Substitutions in a nanobody modelled against hydroxymyristoyl-ACP dehydratase

The target was hydroxymyristoyl-ACP dehydratase from Gammaproteobacteria.

Target sequence: MTVTNNAASHRISDQHPALPGHFPNRPIVPAVVILSTLFNELADKYPNWQLCGIKKLKLLLPLQANQAFTVSFDDIKNNGLRFKCWIEDPTPMPIEAATPSTLMAEGHLKLKPARV

Starting nanobody, numbered sequentially along the chain: QVQLVESGGGLVQTGDSLRLSCAASGRTSSISKMGWFRQAPGKERELVAAIYWDGGSTYYADFAKGRFTISRDNAKNMLYLRMSSLKPEDTAVYYCAARARIIVGGELFRTNYWGQGTQVTVSS

This is the structural model for those sequences.
């Protein structure tokens, strides 16, 4: 079994400039906003690599504003980096022993080494 | 794995205050939430308060609002519960819990780790 050590939570505020500010329900976060969050985390975690492109992106479920999600990265392989985004239950701590997280998005990034 | 050790329980009187502590050790970087549960004799374990480990957002059960404060010290891997205006109905074993991420078969799961519990007894 493998335990992920560095999966961080993110939220997109309902006040985010890319979202409708007067929508009565929480707006759906556009893919480009999810990608911006992902790219920021990539830059923090892998400063020696630059994003060249996106080989694959699958959006499996919508993400709502203020809904927590977690990004996980695999190892960099052949200048590629696979990622997954998982949504969290907004409920506080449940008592259950173990529950699966729900996959919200996944994909494959193309990278190149950063110039020093 | 994550290990949790509670302290600070005891016998107090109605109206007193008490501060519970929980020391976390082991693979603490996998923790996403921590919280306090309680279980009175003959009752089911219930959530008292929770805190998100990365953002610090908090949750309180209705019976705890205004009387209990959850807090954390990430540098020391400590979780606290300050309980004030204690009542006899607060008598219970209090458990520290940490919710952590694990990967099983390529799937991300979340699971709770539990401390041994600390007894809080509030007399009339």
């Amino acid at each position: 079994m493998t335990v992920t050590n560095n999966a961080a939570s993110h939220r997109i505020s309902d006040q985010h400039p890319a979202l409708p500010g007067h929508f009565p329900n929480r707006p759906i976060v556009p893919a480009v906003v999810i990608l911006s969050t992902l790219f920021n985390e990539l830059a923090d975690k892998y400063p020696n690599w630059q994003l060249c492109g996106i080989k694959k992106l699958k959006l499996l479920l919508p993400l709502q504003a203020n809904q927590a999600f977690t990004v996980s990265f695999d190892d960099i392989k052949n200048n590629g980096l696979r990622f997954k985004c998982w949504i969290e239950d907004p409920t506080p701590m449940p008592i259950e022993a173990a529950t699966p997280s729900t996959l919200m998005a996944e994909g494959h990034l193309k990278l190149k080494p950063a110039r020093v | 794995q994550v290990q949790l050790v509670e302290s600070g329980g005891g016998l107090v009187q109605t109206g007193d205050s008490l501060r519970l502590s929980c020391a976390a050790s082991g693979r603490t970087s996998s923790i996403s939430k921590m919280g306090w549960f309680r279980q009175a004799p003959g009752k089911e374990r219930e959530l008292v308060a929770a805190i998100y480990w990365d953002g610090g957002s908090t949750y309180y059960a209705d019976f705890a609002k205004g009387r209990f404060t959850i807090s954390r010290d990430n540098a020391k891997n400590m979780l606290y519960l300050r309980m004030s205006s204690l009542k006899p109905e607060d008598t219970a074993v209090y458990y520290c819990a940490a919710r952590a991420r694990i990967i099983v078969g390529g799937e991300l799961f979340r699971t709770n780790y539990w401390g041994q519990g600390t007894q809080v007894t509030v007399s009339s």

All structures and binding outcomes described here were predicted by computation rather than measured.

The first design carried Arg27→Lys in CDR1 and Phe109→Trp in CDR3. The starting nanobody had no reliable pose, so neither original residue had assignable contacts. The variant was predicted to bind better and became the working design. Trp109 lay against target Ala98, Thr99 and Pro100, while Lys27 only grazed target Asn5. The broad indole may have helped seat CDR3, although the two substitutions were not tested separately.

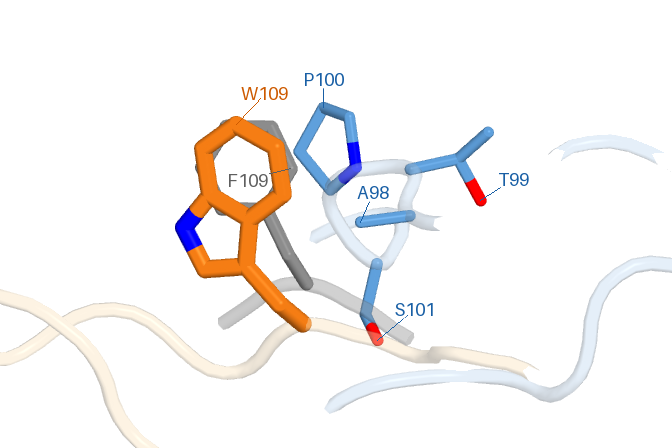
Phe109→Trp beside target Ala98, Thr99, Pro100 and Ser101, with the old side chain in gray, the new one in orange and target residues in blue. These views use one predicted model apiece and draw its polar contacts as dashes; only those that persist from model to model count as bonds in the text.

Ala97→Leu and Gly106→Asp followed, both in CDR3. Ala97 had lightly touched target Met93, and Gly106 had brushed target Lys84 and Trp86. This design scored below the working design and was dropped. It yielded no dependable pose, leaving open whether added bulk at 97 or lost glycine flexibility at 106 was responsible.

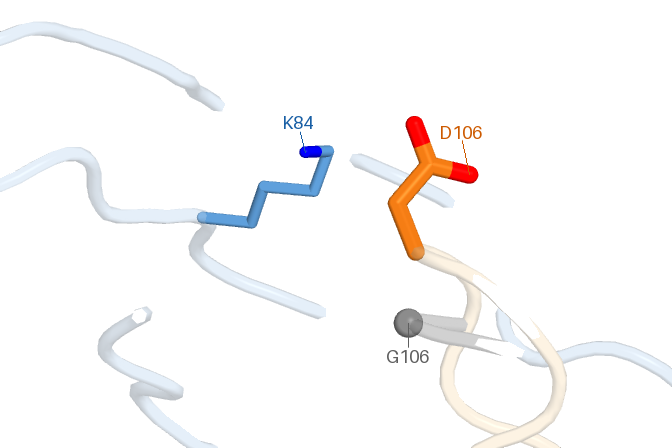
Gly106→Asp shown with target Lys84.

The next design paired Leu108→Glu with Thr111→Ile in CDR3. Leu108 had rested on target Thr70, Trp86 and Ser101 and made backbone hydrogen bonds with the last. Thr111 had contacted target Ala98 and hydrogen-bonded to the target's Ala97 backbone. The pair was superior by the score, and both were carried forward. Glu108 kept the Trp86 packing and backbone pairing while adding side-chain hydrogen bonds to target Thr70 and Ser101, whose hydroxyls plausibly suited a carboxylate. Ile111 retained only the Ala98 contact.

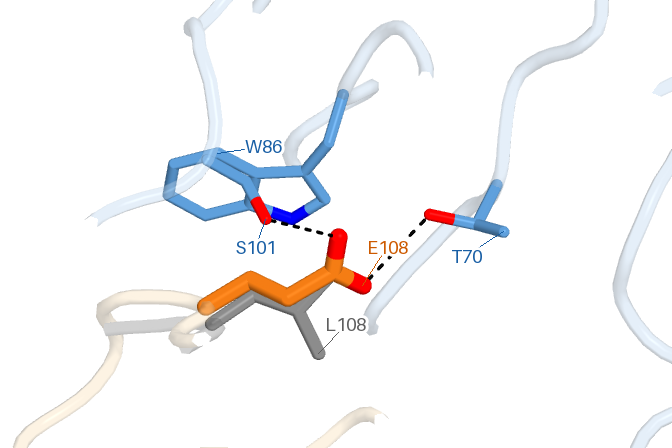
Leu108→Glu among target Thr70, Trp86 and Ser101.

Ala50→Ser in CDR2 was combined with Ala97→Ser in CDR3. The alanines had packed against target Pro92 and grazed target Met93, respectively. The score was essentially unchanged, and the working design was kept. Ser50 contacted target Met93 instead, and Ser97 still skimmed it. Binder Arg110 lost a salt bridge to target Glu88, and binder Asn112 a hydrogen bond to target Ile95. Small side chains appeared tolerable, but neither hydroxyl found a target partner.

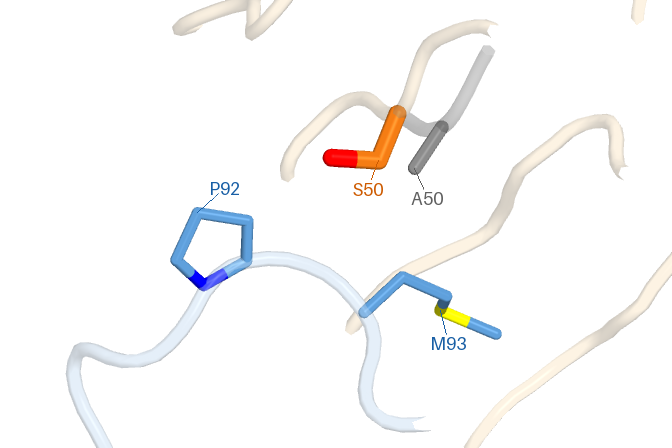
Ala50→Ser near target Pro92 and Met93.

Lys27→Trp was tested alone, replacing a CDR1 residue that by then had no persistent target contact. It was predicted to bind better and gave the new working design. Trp27 covered target Val3, Thr4 and Asn5. Binder Arg101, Ile103 and Val104 also gained contacts with this N-terminal strand and the adjoining Asn6, though binder Ala50 left target Pro92. The large, flat ring probably helped hold the strand against the nanobody.

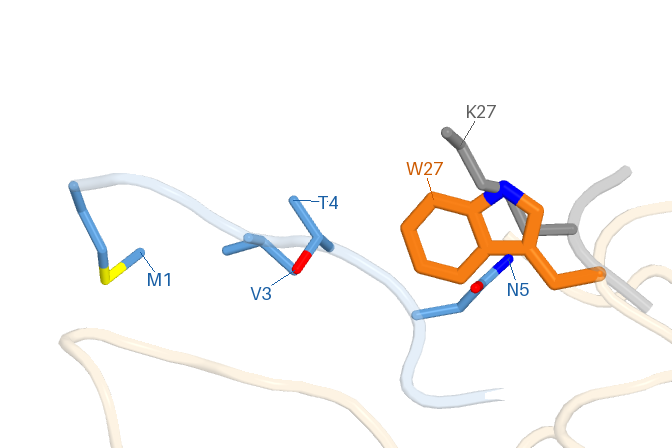
Lys27→Trp alongside target Met1, Val3, Thr4 and Asn5.

One design combined Ser32→Lys in CDR1, Gly55→Asp in CDR2 and Arg101→Ala in CDR3. Ser32 and Gly55 had made marginal contact with target Glu88 and Arg11, respectively. Arg101 had paired with the backbone of target Asn6, hydrogen-bonded to that of Ala7 and packed on Thr70. The combination scored above the working design and replaced it. Lys32 hydrogen-bonded to target Ser9 and the Asn6 and Ala7 backbone, Asp55 formed a salt bridge with target Arg11, and Ala101 kept the backbone pairing. Binder Ser29 gained a bond to target Asn5, and binder Ala50 and Tyr52 settled on target Pro92. Shortening residue 101 may have made room for the lysine, but individual contributions were unresolved.

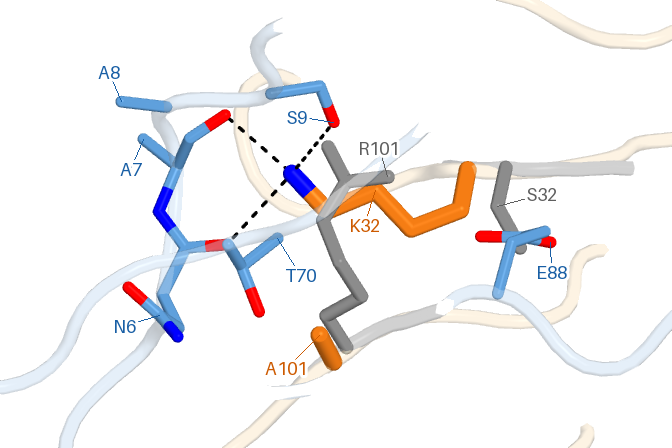
Arg101→Ala and Ser32→Lys with target Asn6, Ala7, Ala8, Ser9, Thr70 and Glu88.

Ala50→Ile and Val104→Thr altered a CDR2 residue lying on target Pro92 and a CDR3 residue lying on target Met1 and Val3. Predicted binding was far worse, and both were discarded. No trustworthy pose emerged. Isoleucine may have crowded a site that had accepted alanine and serine, or threonine's hydroxyl may have weakened a nonpolar contact.

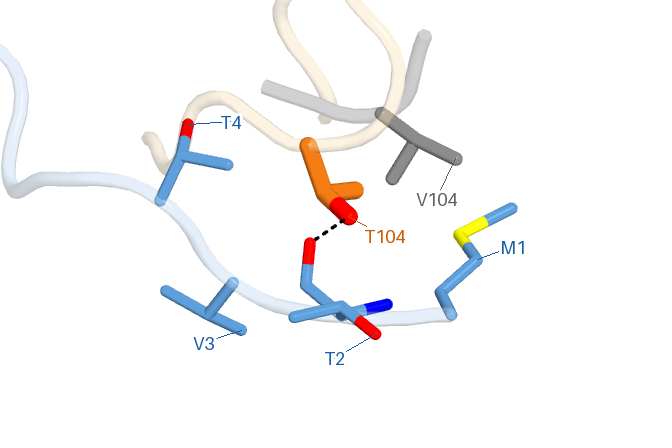
Val104→Thr beside target Met1, Thr2, Val3 and Thr4.

Trp27→Arg, Glu108→Leu and Asn112→Thr were then made together. Trp27 had covered target Val3 to Asn5, and Glu108 had hydrogen-bonded to target Asn6, Thr70 and Ser101. Asn112, in CDR3, had bonded to the target backbone from Pro94 to Ala97. The design was markedly inferior by the score and was set aside. Arg27 reached only Val3, Leu108 lacked the side-chain hydrogen bonds, and Thr112 bonded only to Glu96 and Ala97. Binder Ser29, Ser30 and Lys32 also lost contacts with target Asn5 or Asn6, suggesting a loosened hold on the N-terminus.

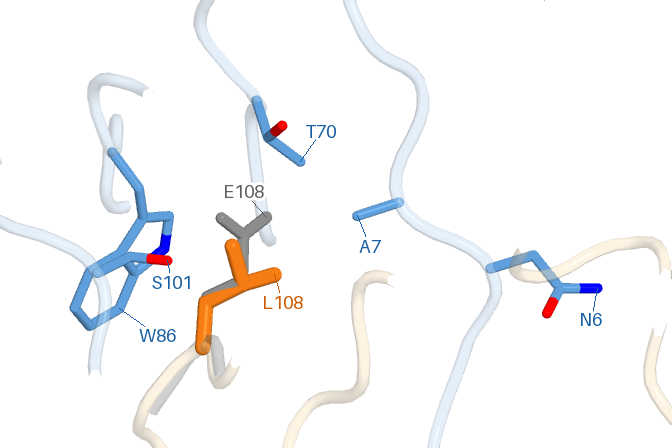
Glu108→Leu with target Asn6, Ala7, Thr70, Trp86 and Ser101.

Lys33→Arg in CDR1 was paired with Tyr52→Arg in CDR2. Lys33 had formed a salt bridge with target Glu88 and hydrogen bonds to the Asp89 and Thr91 backbone. Tyr52 had packed on target Pro92 and bonded to the Pro90 backbone. The variant scored about level with the working design, which was retained. Arg33 preserved the lysine's bonds and also reached Pro92. Arg52 formed a salt bridge with Glu88 but sat near target Arg11, where repulsion may have offset the gain.

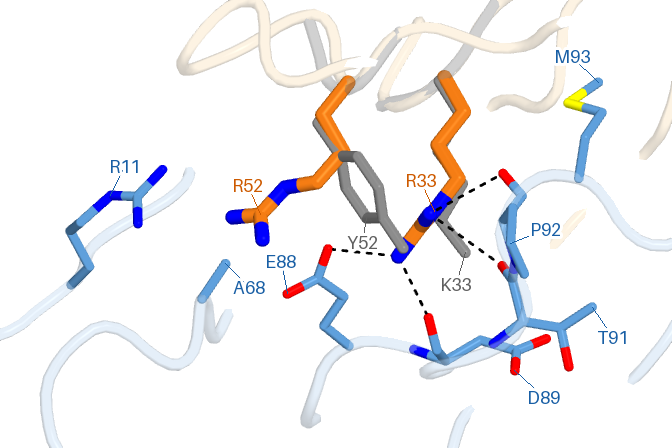
Lys33→Arg and Tyr52→Arg near target Arg11, Glu88, Asp89, Thr91 and Pro92.

Gly35→Leu changed a single CDR1 position that had made only glancing contact with target Met93. It scored far below the working design and was not adopted. The complex could not be modelled with confidence. Leucine probably took up space needed by target Met93 or by neighbouring binder side chains.

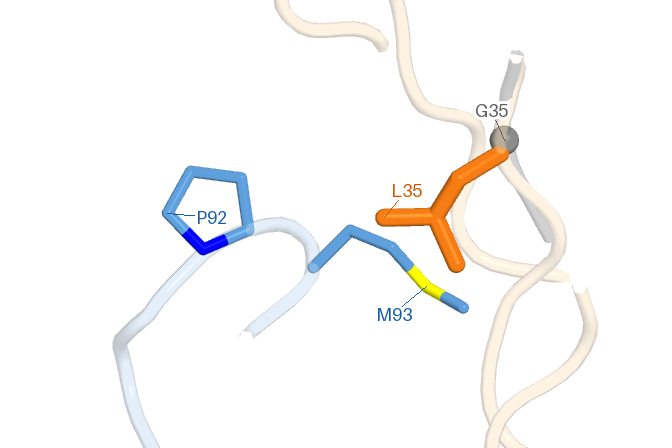
Gly35→Leu laid onto the earlier design's pose, with target Pro92 and Met93.

The following design carried Lys33→Ser and Val104→Trp, replacing the lysine bridged to target Glu88 and the valine resting on target Met1 and Val3. It was predicted to bind much worse, so the working design stood. Ser33 bonded only to the target's Pro92 backbone, whereas Trp104 kept the valine's partners. Binder Lys32 and Gly105 lost hydrogen bonds to target Asn6 and Thr2, respectively. Losing the salt bridge was a plausible cause, but the bulk of Trp104 could also have disturbed the N-terminal strand.

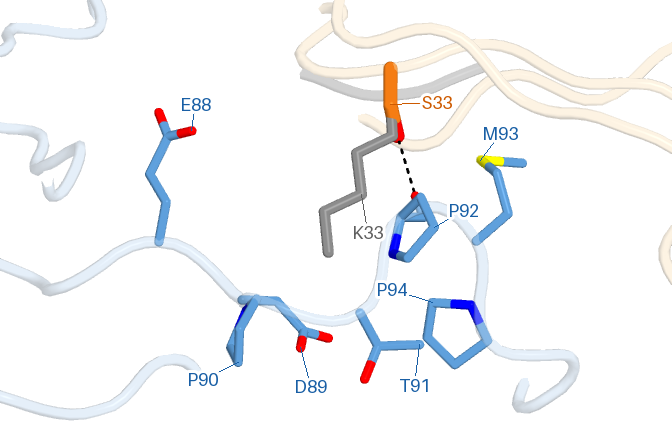
Lys33→Ser facing the target loop from Glu88 to Pro94.

Trp27→Tyr and Lys32→Phe were introduced together in CDR1, where Trp27 had covered target Val3 to Asn5 and Lys32 had bonded to target Asn6, Ala7 and Ser9. The score fell far below that of the working design, and neither was kept. Tyr27 made no lasting target contact. Phe32 leaned on target Glu88, while binder Lys33 lost its packing there and its bond to target Asp89. The smaller ring at 27 and the missing hydrogen-bond donor at 32 may both have mattered.

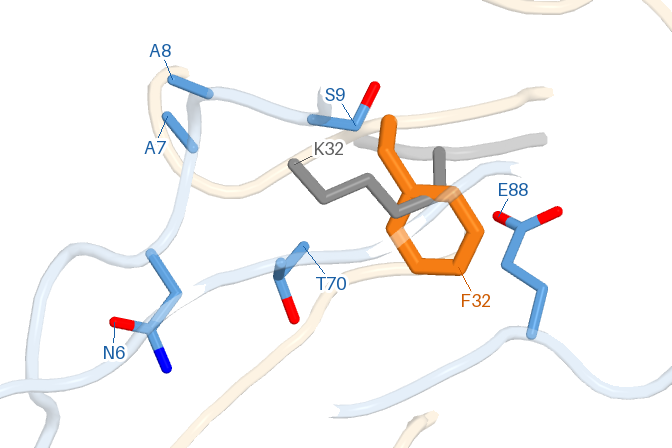
Lys32→Phe with target Asn6 to Ser9, Thr70 and Glu88.

Glu108→Leu was next examined alone, removing the carboxylate that had linked target Asn6, Thr70 and Ser101. Binding was predicted to be far worse, and the glutamate stayed. Leu108 packed on target Thr70, Trp86 and Ser101 and kept backbone bonds to Ser101, but its side chain could form none. Binder Trp27 lost target Val3 and Thr4, and binder Lys32 lost its bond to target Asn6. The glutamate therefore seemed to help fasten the target's N-terminus against the rest of the site.

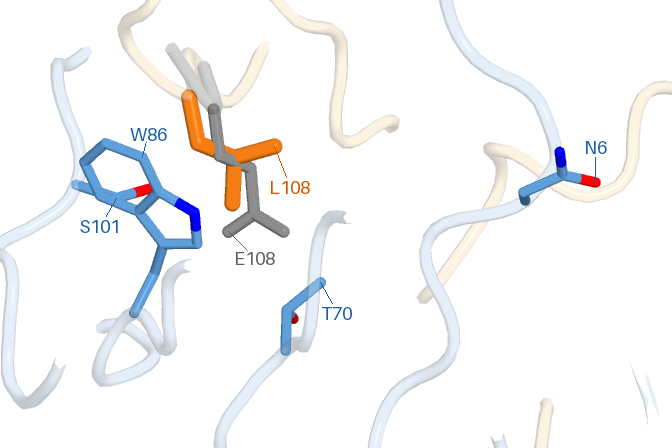
Glu108→Leu beside target Asn6, Thr70, Trp86 and Ser101.

Asn112→Met replaced a side chain that had hydrogen-bonded to the backbone of target Pro94, Ile95 and Glu96. The score hardly moved, and the working design remained in place. Met112 kept the backbone pairing with target Ala97 and packed on it and Met93, while binder Tyr52 lost target Pro90 and Pro92. Nonpolar packing apparently compensated for the lost bonds.

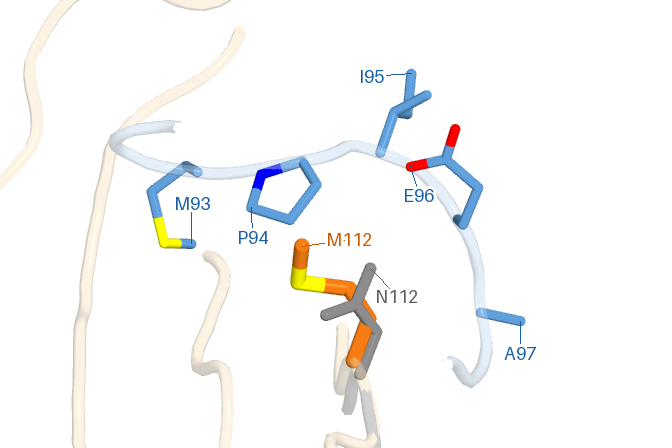
Asn112→Met along target Met93 to Ala97.

Lys33→Arg was also tried with Tyr52→Met, again replacing the partners of target Glu88 and of target Pro90 and Pro92. Predicted binding was about the same, and the pair was not carried forward. Arg33 maintained the salt bridge and the bonds to the target loop's backbone, whereas Met52 merely brushed target Arg11. Tyr52 thus appeared dispensable, at least with arginine at 33.

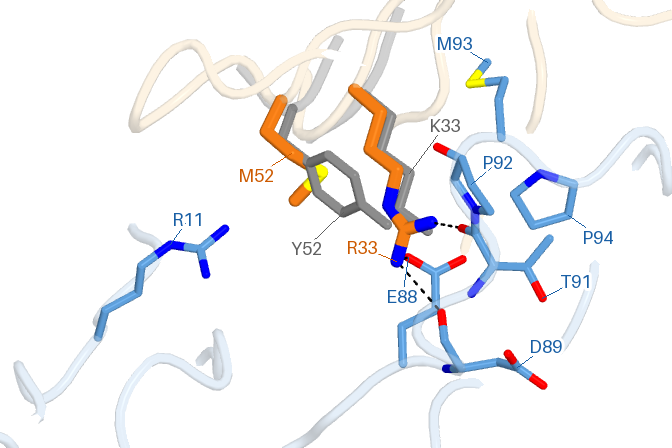
Lys33→Arg and Tyr52→Met with target Arg11, Glu88, Asp89, Thr91 and Pro92.

Another design combined Lys32→Tyr, Tyr59→Val and Ile103→Lys. Lys32 had bonded to target Asn6, Ala7 and Ser9, and Tyr59, in CDR2, had rested on target Pro92. Ile103, in CDR3, had paired with the target's Thr4 backbone and packed on Asn6 and Ser72. The variant was much inferior by the score and was dropped. Tyr32 contacted target Ser9 and bonded to Glu88, Val59 still touched Pro92, and Lys103 touched only Asn5. Binder Trp27 lost its hold on target Val3 to Asn5, again suggesting a disturbed N-terminal strand.

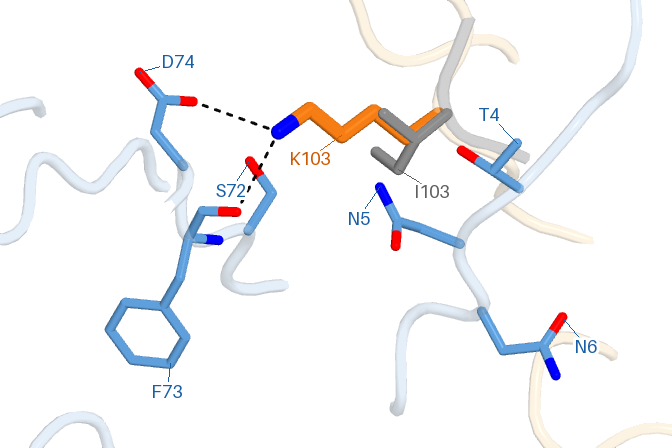
Ile103→Lys with target Thr4, Asn5, Asn6 and Ser72.

Lys33→Trp, Asp55→Tyr and Glu108→Leu together replaced the salt-bridge partners of target Glu88 and Arg11 and the side chain bonded to target Asn6, Thr70 and Ser101. This design scored far below the working design and was discarded. It gave no reliable pose. Because Glu108→Leu alone had caused a large drop, the effects of the other two could not be judged.

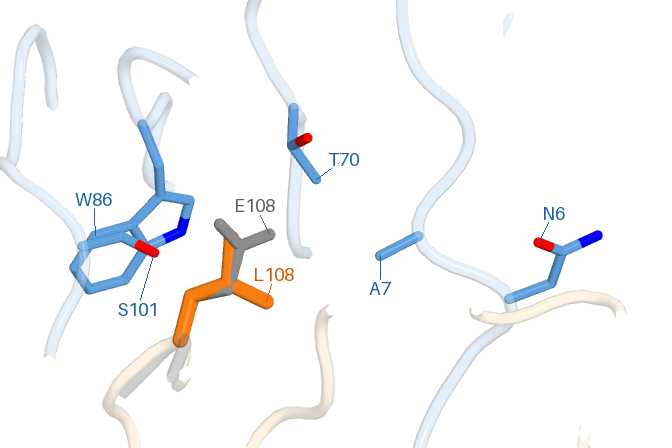
Glu108→Leu shown against target Asn6, Ala7, Thr70, Trp86 and Ser101.

The best design overall carried Arg27→Trp, Ser32→Lys, Gly55→Asp, Arg101→Ala, Leu108→Glu, Phe109→Trp and Thr111→Ile. It was predicted to bind far better than the starting nanobody, with moderate confidence in its interface.

Best design: QVQLVESGGGLVQTGDSLRLSCAASGWTSSIKKMGWFRQAPGKERELVAAIYWDDGSTYYADFAKGRFTISRDNAKNMLYLRMSSLKPEDTAVYYCAARAAIIVGGEEWRINYWGQGTQVTVSS

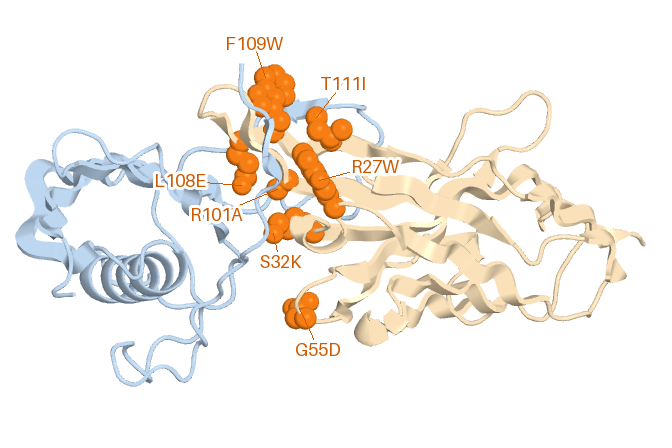
The whole final complex, with the target in pale blue, the binder in pale orange and side chains that differ from the start as orange spheres.

The predictions favored a binder that held both the target's N-terminus and its Lys84 to Ser101 region. Single substitutions gave the clearest support to tryptophan at binder position 27, covering target Val3 to Asn5, glutamate at 108, bonding to target Asn6, Thr70 and Ser101, and glycine at 35, beside target Met93. Combined substitutions suggested lysine at 32 for the target's Asn6 to Ser9 loop, lysine or arginine at 33 for target Glu88, aspartate at 55 for target Arg11, and tryptophan at 109 for target Ala98 to Pro100. In the modelled complex, binder Ile103 and Val104 packed along the target's N-terminus, CDR3 paired with the target backbone, and framework Phe37, Leu47 and Trp114 met target Met93 or Ile95 with nonpolar side chains. Binder positions 52 and 112 tolerated the alternatives tried in designs that scored level. The predictions argued against leucine at 35 or 108 and, less certainly, against bulk at 50 or 97, aromatic residues at 32, loss of the positive charge at 33, and changes that loosened the target's N-terminal strand.